The target was the BAH domain of the Drosophila melanogaster histone-lysine N-methyltransferase Ash1. Its site combined strands, helical turns and loops, with hydrophobic side chains set among charged ones.

Target sequence: KVLPTKKHTYETIGAIDYQECDIFRVEHLWKNELGKRFIFGHHFLRPHETFHEPSRRFYPNEVVRVSLYEVVPIELVIGRCWVLDRTTFCKGRPMECNDEDHCYICELRVDKTARFFSKAK

Starting antibody Fv: VH: EVQLVESGGGLVKPGGSLRLSCAASGFIVLSKHMHWVRQTPEKRLEWVATITPYGGKTYFPDSVKGRFTISRDNAKNSLYLQMNSLRAEDTAVYYCARDSNSTSKFTPYQMTVWGQGTTVTVSS VL: DIVMTQTPLSLSVTPGQPASISCKSSQRLQDSDGDSYLNWYLQKPGQSPQLLIYYASNRYSGVPDRFSGSGSGTDFTLKISRVEAEDVGVYYCMQALQLPLTFGGGTKVEIK

This is the structural model for those sequences.
Amino acid sequence: KVLPTKKHTYETIGAIDYQECDIFRVEHLWKNELGKRFIFGHHFLRPHETFHEPSRRFYPNEVVRVSLYEVVPIELVIGRCWVLDRTTFCKGRPMECNDEDHCYICELRVDKTARFFSKAK
Amino acid sequence: EVQLVESGGGLVKPGGSLRLSCAASGFIVLSKHMHWVRQTPEKRLEWVATITPYGGKTYFPDSVKGRFTISRDNAKNSLYLQMNSLRAEDTAVYYCARDSNSTSKFTPYQMTVWGQGTTVTVSS
Amino acid sequence: DIVMTQTPLSLSVTPGQPASISCKSSQRLQDSDGDSYLNWYLQKPGQSPQLLIYYASNRYSGVPDRFSGSGSGTDFTLKISRVEAEDVGVYYCMQALQLPLTFGGGTKVEIK
């Protein structure tokens, strides 16, 4: 059962540590027939989860957008985060994303096989 | 910091049963693919079980299928390996391992965090 | 099951010299798109294994650049350009293309 939302959010999943958590774009909230609550949306991948070229360099806080949609138990959501393109990230200042901000850079997307990279929109 | 700590190993007679535990800290165990890998006395590594995030699908090689069960307890943030009908060839150091930060729908099978291991000896 | 064969079984290396380890699989570790599902692990004395190389040639976080992986299809190589004392241990390749996941038999690297 999908609950309506007016906009998406970015959330950290599964761990508090900035380097250990999963990054997720929430598009909908929903409930199953037993009343359990879930989020619906898609992940971002860390570079080591992709078939990137060995010579490609990524920012320490870089993630890659992928249209791998998933229903995730709401209990795994840790907190809000920011996913920004490089231009927006740099406008405020160059940031090493630290635990306080939970800021990530996303420049690229990858296909569902995690191999075919293109610019993220 | 992320850690995995195995326990429950020991000496057991052939045909016996043993349950291994893996306590996780620094992450929620339900969120990751989790594995058991054993190292034989000859130092060969053998994969023995995988459990997927959330839905909990499980996978085993033929050598242990039907005898071993993998599970987790979210309240205790722990992974378990139930081993039944143990044989001498099951003697090994058993490691639990966490896969990389991936979705439940796509994993490259990268075992990025390992525990210290627990020893199981199956002997008369 | 995919059989993984490592050679040599052991290496004694003078410090500062290169080392090369071979891993061969009984079938191709590439999917239809050409990516290689081959990982390398190092188990240092008294420690559990640690990931060194993923997808045949990518260094995992924190792995020194003296480690490099190469190869495709069924033939893979791990090279250490200048062996240091901390590189001692047993190296394992692992295929991640299909279940069951299978490891090579290991290559012990020692300093002589």

All structures and binding outcomes described here were computed rather than measured. Numbering is sequential along each chain; antibody residues carry the prefix VH or VL, and unprefixed residues belong to the target.

At the start, CDR-H1 and CDR-H2 met at Leu76, and CDR-H3 reached His43, His48 and Glu70. The light chain lay against Phe51 and Arg115. Each round mutated the best design so far, called the parent sequence.

Round 1 introduced VH Pro108Tyr and VH Gln110Lys in CDR-H3. The proline had no steady contact, while the glutamine hydrogen-bonded to the backbone and side chain of His48. After these mutations, the predicted affinity was slightly higher, and both were kept. The lysine retained only the backbone bond, and the tyrosine found no lasting partner. A positive charge near Glu49 may have helped, but neither mutation was tested alone.

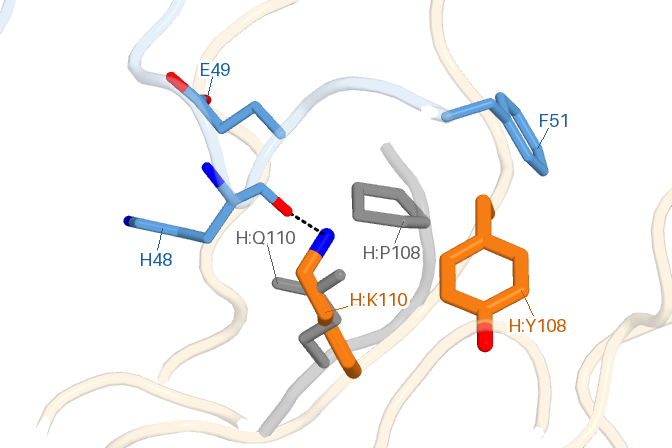
VH Gln110Lys and VH Pro108Tyr beside His48, Glu49 and Phe51, with old side chains gray, new ones orange and target residues blue. The close-ups each come from a single predicted structure, whose polar contacts are dashed; the text counts only contacts that most of the models share.

Round 2 paired VH Lys32Arg in CDR-H1 with VH Lys105Met in CDR-H3. The first lysine formed a salt bridge with Asp22, and the second grazed Tyr69 and Glu70. The prediction for the pair: essentially no change in binding, so the parent sequence stood. The arginine kept the bridge and added a hydrogen bond to the Glu20 backbone, and the methionine rested on Leu68, without evident net benefit.

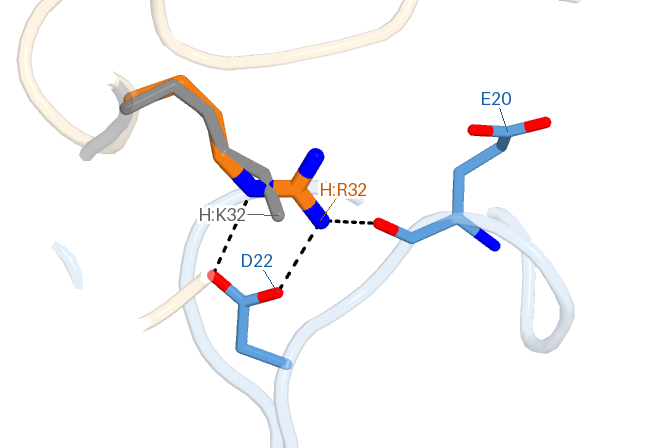
VH Lys32Arg with Glu20 and Asp22.

Round 3 combined VH Gly26Ala in CDR-H1 with VL Asp35Ile in CDR-L1. The glycine brushed Ala15; the aspartate lay against Phe51 and formed a salt bridge with Arg115. The mutations likely made a far looser binder than the parent sequence and were dropped. No reliable pose emerged, so a lost charge pair or a strained glycine turn could only be suspected.

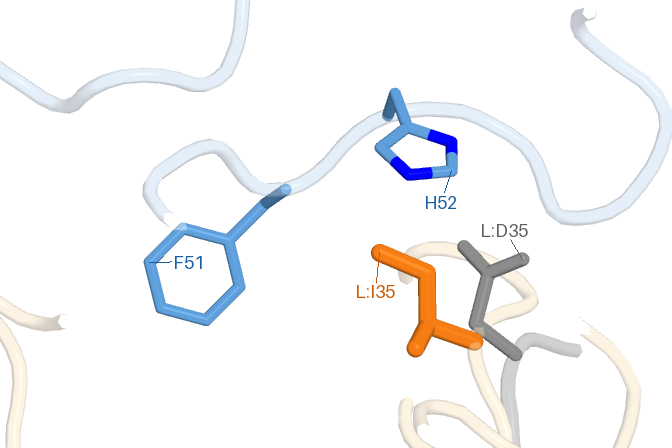
VL Asp35Ile near Phe51 and His52, with the old binder laid onto the new pose.

Round 4 tested VH Phe27Ser in CDR-H1 and VH Thr103Gln in CDR-H3. The phenylalanine skimmed Gly14 and Ala15, while the threonine leaned on His43 and hydrogen-bonded to Glu70. Afterward, the predicted affinity was far lower, and neither was kept. The antibody could not be placed with confidence. The aromatic ring may have supported its own loop, or glutamine may have been too long for the threonine's place.

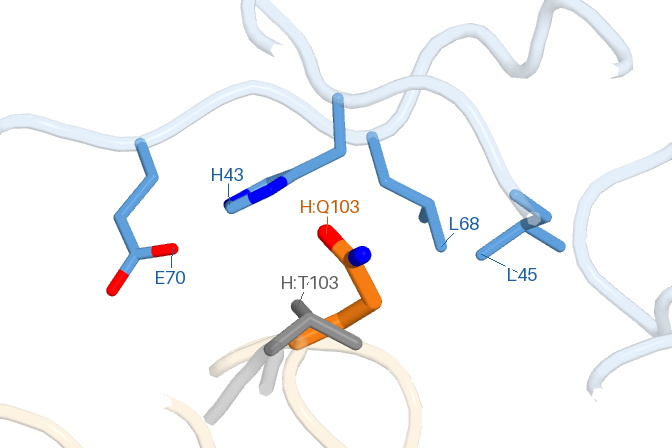
VH Thr103Gln among His43, Leu45, Leu68 and Glu70.

Round 5 joined VH Lys105Met to VH Phe106Leu in CDR-H3. The lysine lightly touched Tyr69 and Glu70, and the phenylalanine rested on Ala114. The computed result: a better binder, which became the parent sequence. The methionine now lay along Leu68, Tyr69 and Glu70, and the leucine met Leu45 and Leu68. Aliphatic side chains plausibly suited this leucine-rich patch. Round 2 hinted that methionine was insufficient by itself, but did not isolate its effect.

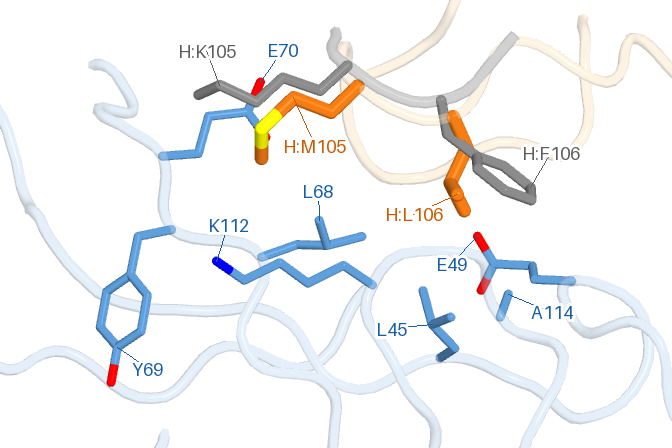
VH Phe106Leu and VH Lys105Met with Leu45, Leu68, Tyr69, Glu70 and Ala114.

Round 6 made VH Thr103Ile and, in CDR-L2, VL Asn58Gln. The threonine engaged His43 and Glu70; the asparagine bonded to the His52 backbone and touched Pro54. The pair likely loosened binding and was set aside. The isoleucine contacted His43, Leu45 and Leu68, and the glutamine kept only Pro54. Extra nonpolar contact apparently did not repay the hydrogen bonds lost at both positions.

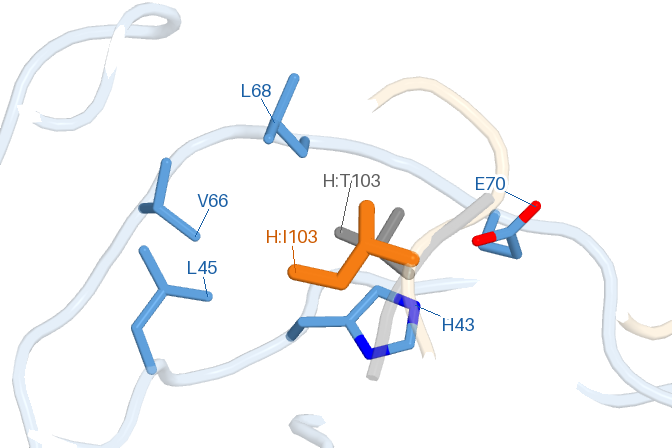
VH Thr103Ile with His43, Leu45, Val66, Leu68 and Glu70.

Round 7 brought together VH Thr103Asn and, in CDR-L1, VL Tyr37Ala. The threonine met His43 and Glu70, while the tyrosine packed against Phe51 and hydrogen-bonded to Arg115. With both replaced, the modelled affinity was far lower, and the parent sequence remained. The asparagine bonded to His43 and the Leu68 backbone instead of Glu70, and the alanine made no steady contact. The rearranged bonds and the missing ring could each have contributed.

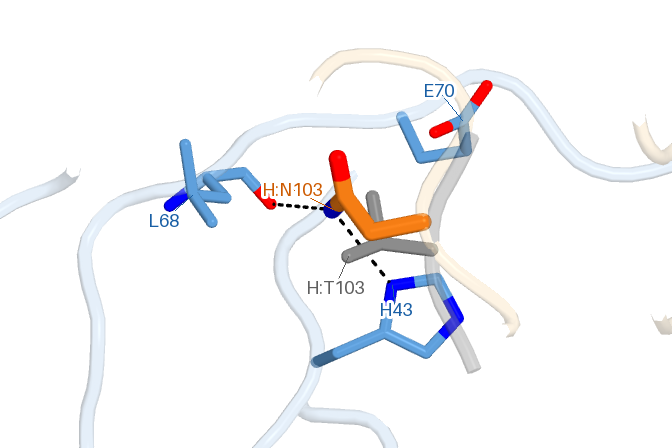
VH Thr103Asn beside His43, Leu68 and Glu70.

Round 8 tried VH Thr103Gly, at the contact with His43 and Glu70, and VL Asp35Val, at the contact with Phe51 and Arg115. The prediction: a worse binder, not carried forward. The glycine scarcely reached the target, and the valine held only Phe51. VL Asp31 and VL Asp33 also lost their salt bridges to Arg115, suggesting a disturbance across the acidic loop.

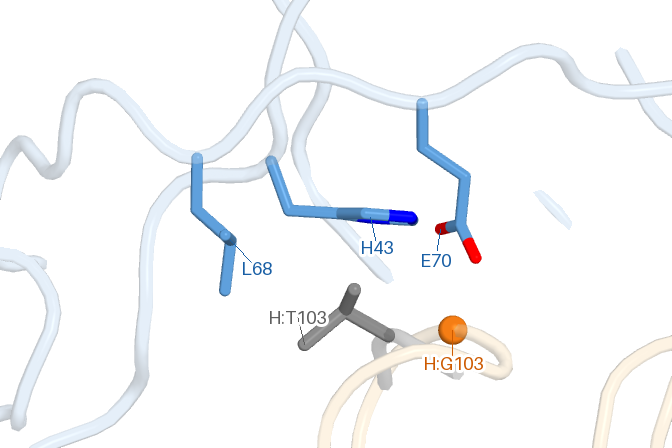
VH Thr103Gly near His43, Leu68 and Glu70.

Round 9 altered CDR-H1 with VH Leu30Gly and VH Lys32Arg. The leucine lay on Leu76, and the lysine paired with Asp22. These mutations likely made a tighter binder, and both entered the parent sequence. The glycine only grazed Leu76, while the arginine engaged Asp22 and the Glu20 backbone; VH Tyr54 gained contact with His43. Since arginine had made the same bonds in round 2, the gain may have depended on glycine letting the loop settle differently.

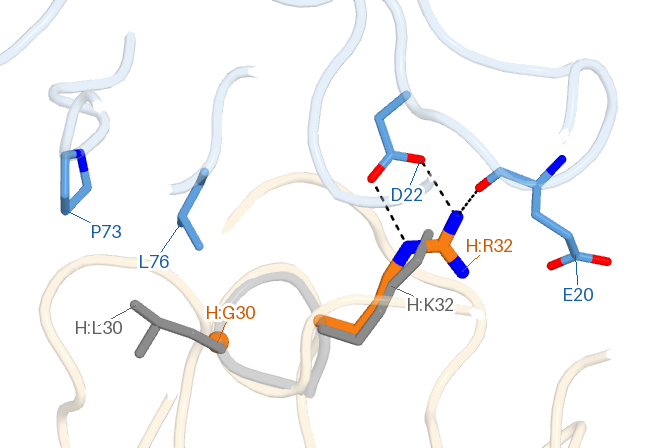
VH Lys32Arg and VH Leu30Gly with Glu20, Asp22, Pro73 and Leu76.

Round 10 examined VH Met105Gly and VL Tyr37Leu. The methionine covered Leu68 and Tyr69, and the tyrosine met Phe51 and Arg115. After the exchange, the predicted affinity was about the same, and the parent sequence stood. The glycine hardly touched Leu68, and the leucine kept Phe51. New packing of VH Thr103 on Leu68 and VH Leu106 on Thr113 may have offset the losses.

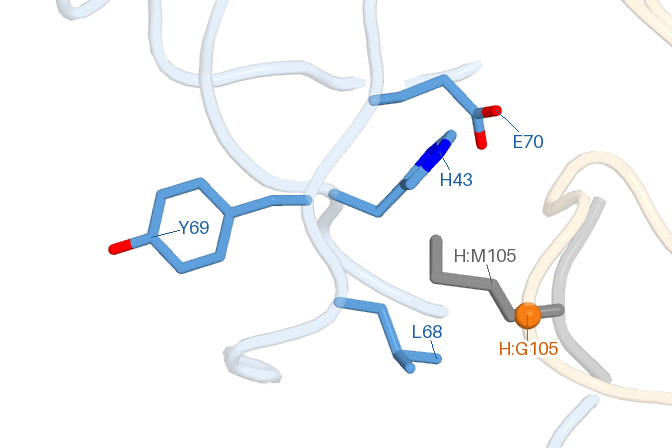
VH Met105Gly with His43, Leu68, Tyr69 and Glu70.

Round 11 coupled VH Phe27Val with VH Ser100Thr in CDR-H3. The phenylalanine brushed Gly14 and Ala15, and the serine brushed His48 and Glu49. The computed outcome: no appreciable change in binding, and neither was adopted. The valine stayed peripheral, while the threonine packed against His48, a gain perhaps cancelled by losses such as the salt bridge from VH Arg98 to Glu20.

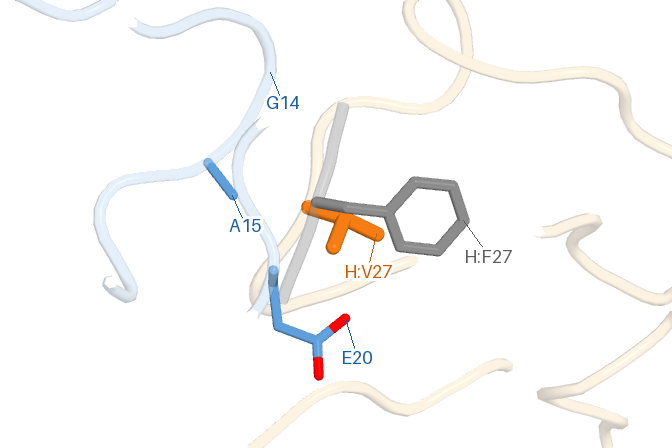
VH Phe27Val beside Gly14, Ala15 and Glu20.

Round 12 introduced VH Ser100Asn and VH Thr103Asn, where the serine skimmed His48 and Glu49 and the threonine rested on His43. The variant was expected to bind more loosely and was discarded. The asparagines hydrogen-bonded to His48 and His43, respectively, while VH Ser102 switched its bonding from Glu49 to Asp22. That switch had also occurred in round 10, so the contacts did not readily explain the decline.

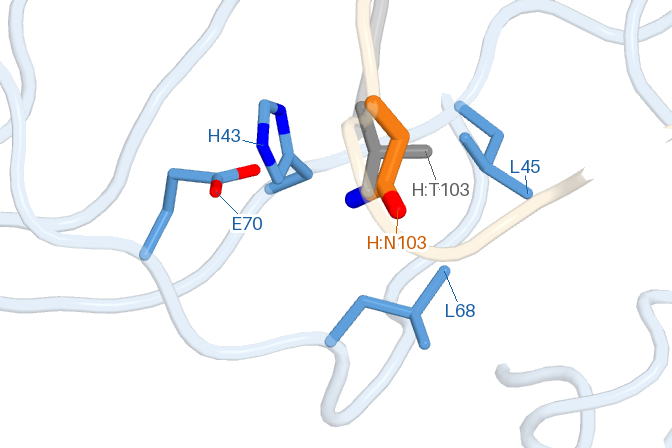
VH Thr103Asn among His43, Leu45, Leu68 and Glu70.

Round 13 tested VH Met105Leu and VL Asp35Ala. The methionine touched Leu68 and Tyr69; the aspartate touched Phe51 and bridged to Arg115. After these mutations, the modelled affinity was about the same, and neither was retained. The leucine kept Leu68, and the alanine still met Phe51 and Arg115. The neighboring aspartates kept their salt bridges, which probably made this one dispensable.

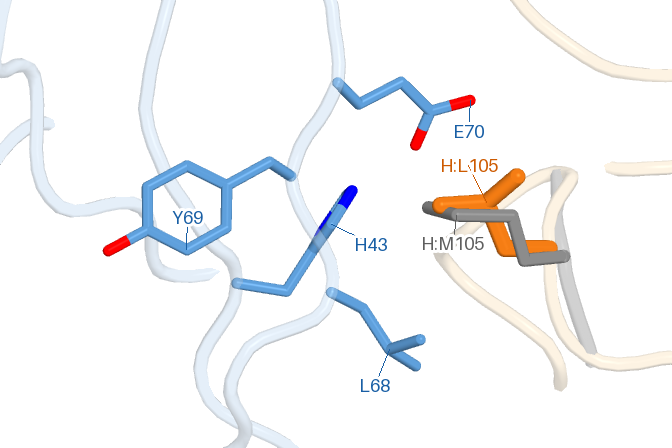
VH Met105Leu near His43, Leu68, Tyr69 and Glu70.

Round 14 paired VH Gly30Ile with VL Asp31Tyr in CDR-L1. The glycine grazed Leu76, and the aspartate formed a salt bridge with Arg115. The prediction: a worse binder, leaving the parent sequence in place. The isoleucine packed against Leu76, but VH Tyr54 lost His43 and Pro73, and the new tyrosine found no steady partner. Either renewed bulk in CDR-H1 or the missing charge could have been responsible.

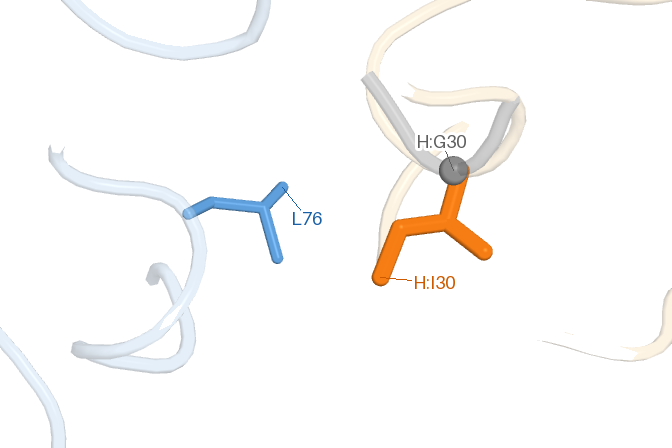
VH Gly30Ile beside Leu76.

Round 15 combined VH Ser100Asn with VH Thr103Ile, replacing a light touch on His48 and Glu49 and packing on His43. This likely gave a looser binder, and it was not kept. The asparagine bonded to His48 and the isoleucine met His43 and Leu68, while VH Ser102 lost Glu49 and VH Met105 lost Tyr69. The larger side chains may have shifted the loop.

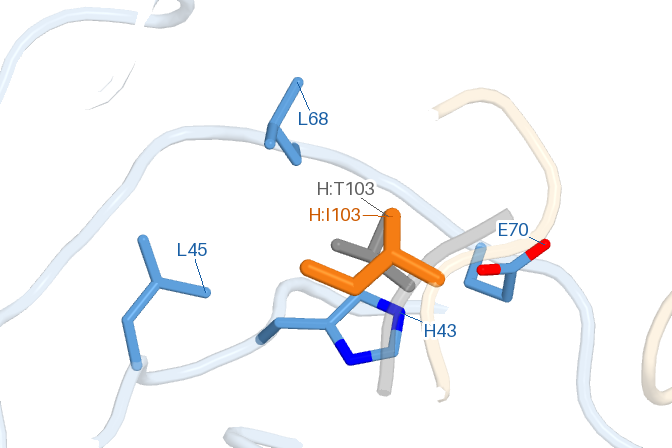
VH Thr103Ile with His43, Leu45, Leu68 and Glu70.

Round 16 changed CDR-L1 with VL Asp35Pro and VL Tyr37Asn; both original residues contacted Phe51 and Arg115. Afterward, the predicted affinity was about the same, and the parent sequence stood. The proline packed against both partners without a salt bridge, and the asparagine had no lasting contact. A new backbone hydrogen bond from VL Asp31 to Arg115 may have compensated.

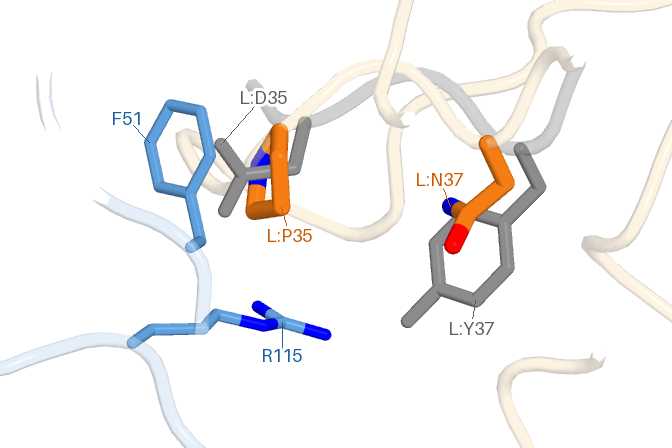
VL Asp35Pro and VL Tyr37Asn with Phe51 and Arg115.

Round 17 made VH Thr103Ser and VH Met105Ile, where the threonine met His43 and the methionine met Leu68 and Tyr69. The computed result: no real change in binding, and no new parent sequence. The serine touched His43 and Leu68, and the isoleucine kept Leu68. A small hydroxyl-bearing side chain seemed able to stand in for threonine.

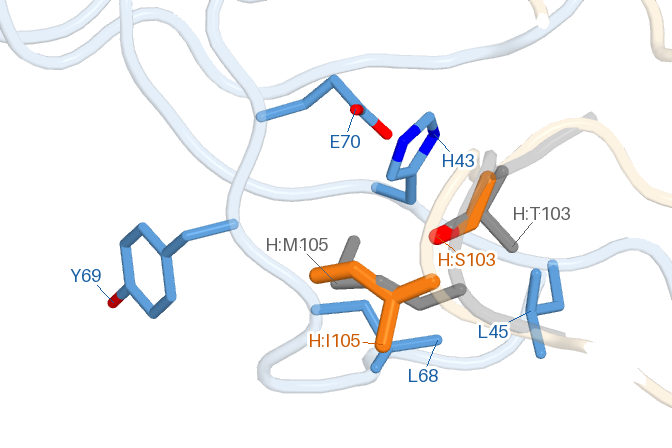
VH Thr103Ser and VH Met105Ile among His43, Leu45, Leu68, Tyr69 and Glu70.

Round 18 joined VH Tyr54Arg in CDR-H2 to VH Thr103Tyr. The original tyrosine spread over His43, Glu70, Val72, Pro73 and Leu76, and the threonine rested on His43. The mutations likely made a far looser binder and were rejected. No dependable pose was obtained. A charge on a largely nonpolar patch and crowding near His43 were both plausible causes.

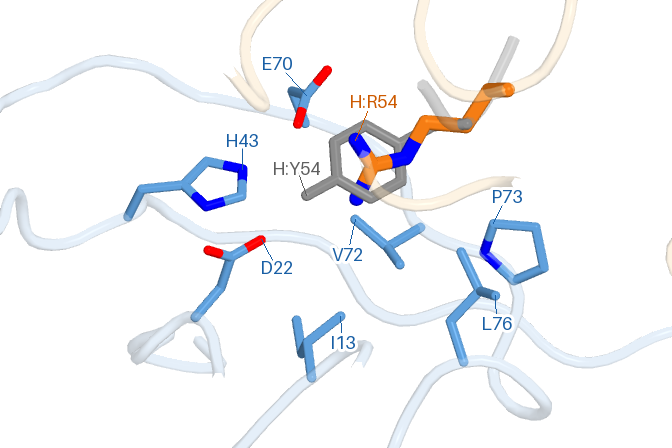
VH Tyr54Arg with His43, Glu70, Val72, Pro73 and Leu76.

The best design overall came from round 9 and carried the VH mutations Leu30Gly, Lys32Arg, Lys105Met, Phe106Leu, Pro108Tyr and Gln110Lys, with VL unchanged. It was predicted to bind far better than the start, and its interface was modelled with moderate confidence.

Final sequence: VH: EVQLVESGGGLVKPGGSLRLSCAASGFIVGSRHMHWVRQTPEKRLEWVATITPYGGKTYFPDSVKGRFTISRDNAKNSLYLQMNSLRAEDTAVYYCARDSNSTSMLTYYKMTVWGQGTTVTVSS VL: DIVMTQTPLSLSVTPGQPASISCKSSQRLQDSDGDSYLNWYLQKPGQSPQLLIYYASNRYSGVPDRFSGSGSGTDFTLKISRVEAEDVGVYYCMQALQLPLTFGGGTKVEIK

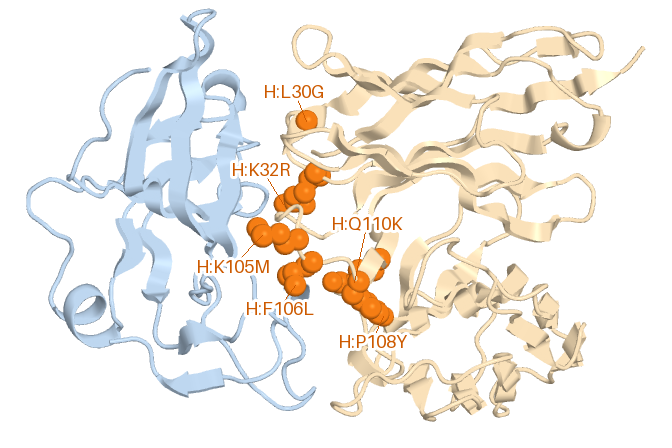
The final complex, with the target pale blue, the binder pale orange and side chains that differ from the start as orange spheres.

At the center of the site, the predictions favored an aromatic VH Tyr54 across Val72, Pro73 and Leu76, an aliphatic VH Leu106 on Leu45 and Leu68, and threonine or serine at VH 103 against His43. Every other residue tried at VH 103 accompanied weaker predicted binding, though always with a second mutation. Nearby, VH Ser102 and VH Ser104 hydrogen-bonded to Glu49 and Glu70, while VH 105 tolerated methionine, leucine, isoleucine or glycine.

Around this center, the favored design matched charges: VH Arg32 and VH Arg98 faced Asp22 and Glu20, and VL Asp31 and VL Asp33 faced Arg115. VH Ile28 and VH Lys110 bonded to the backbones of Gly14 and His48, and VH Tyr108 joined the light-chain tyrosines around Phe51. VL 35 and VL 37 accepted several replacements, although variants with isoleucine or valine at the former, or alanine at the latter, fared poorly. On the evidence of paired mutations, the predictions argued against bulk at VH 30 or VH 103, against losing the ring at VH 54, and against stripping away the acidic partners of Arg115.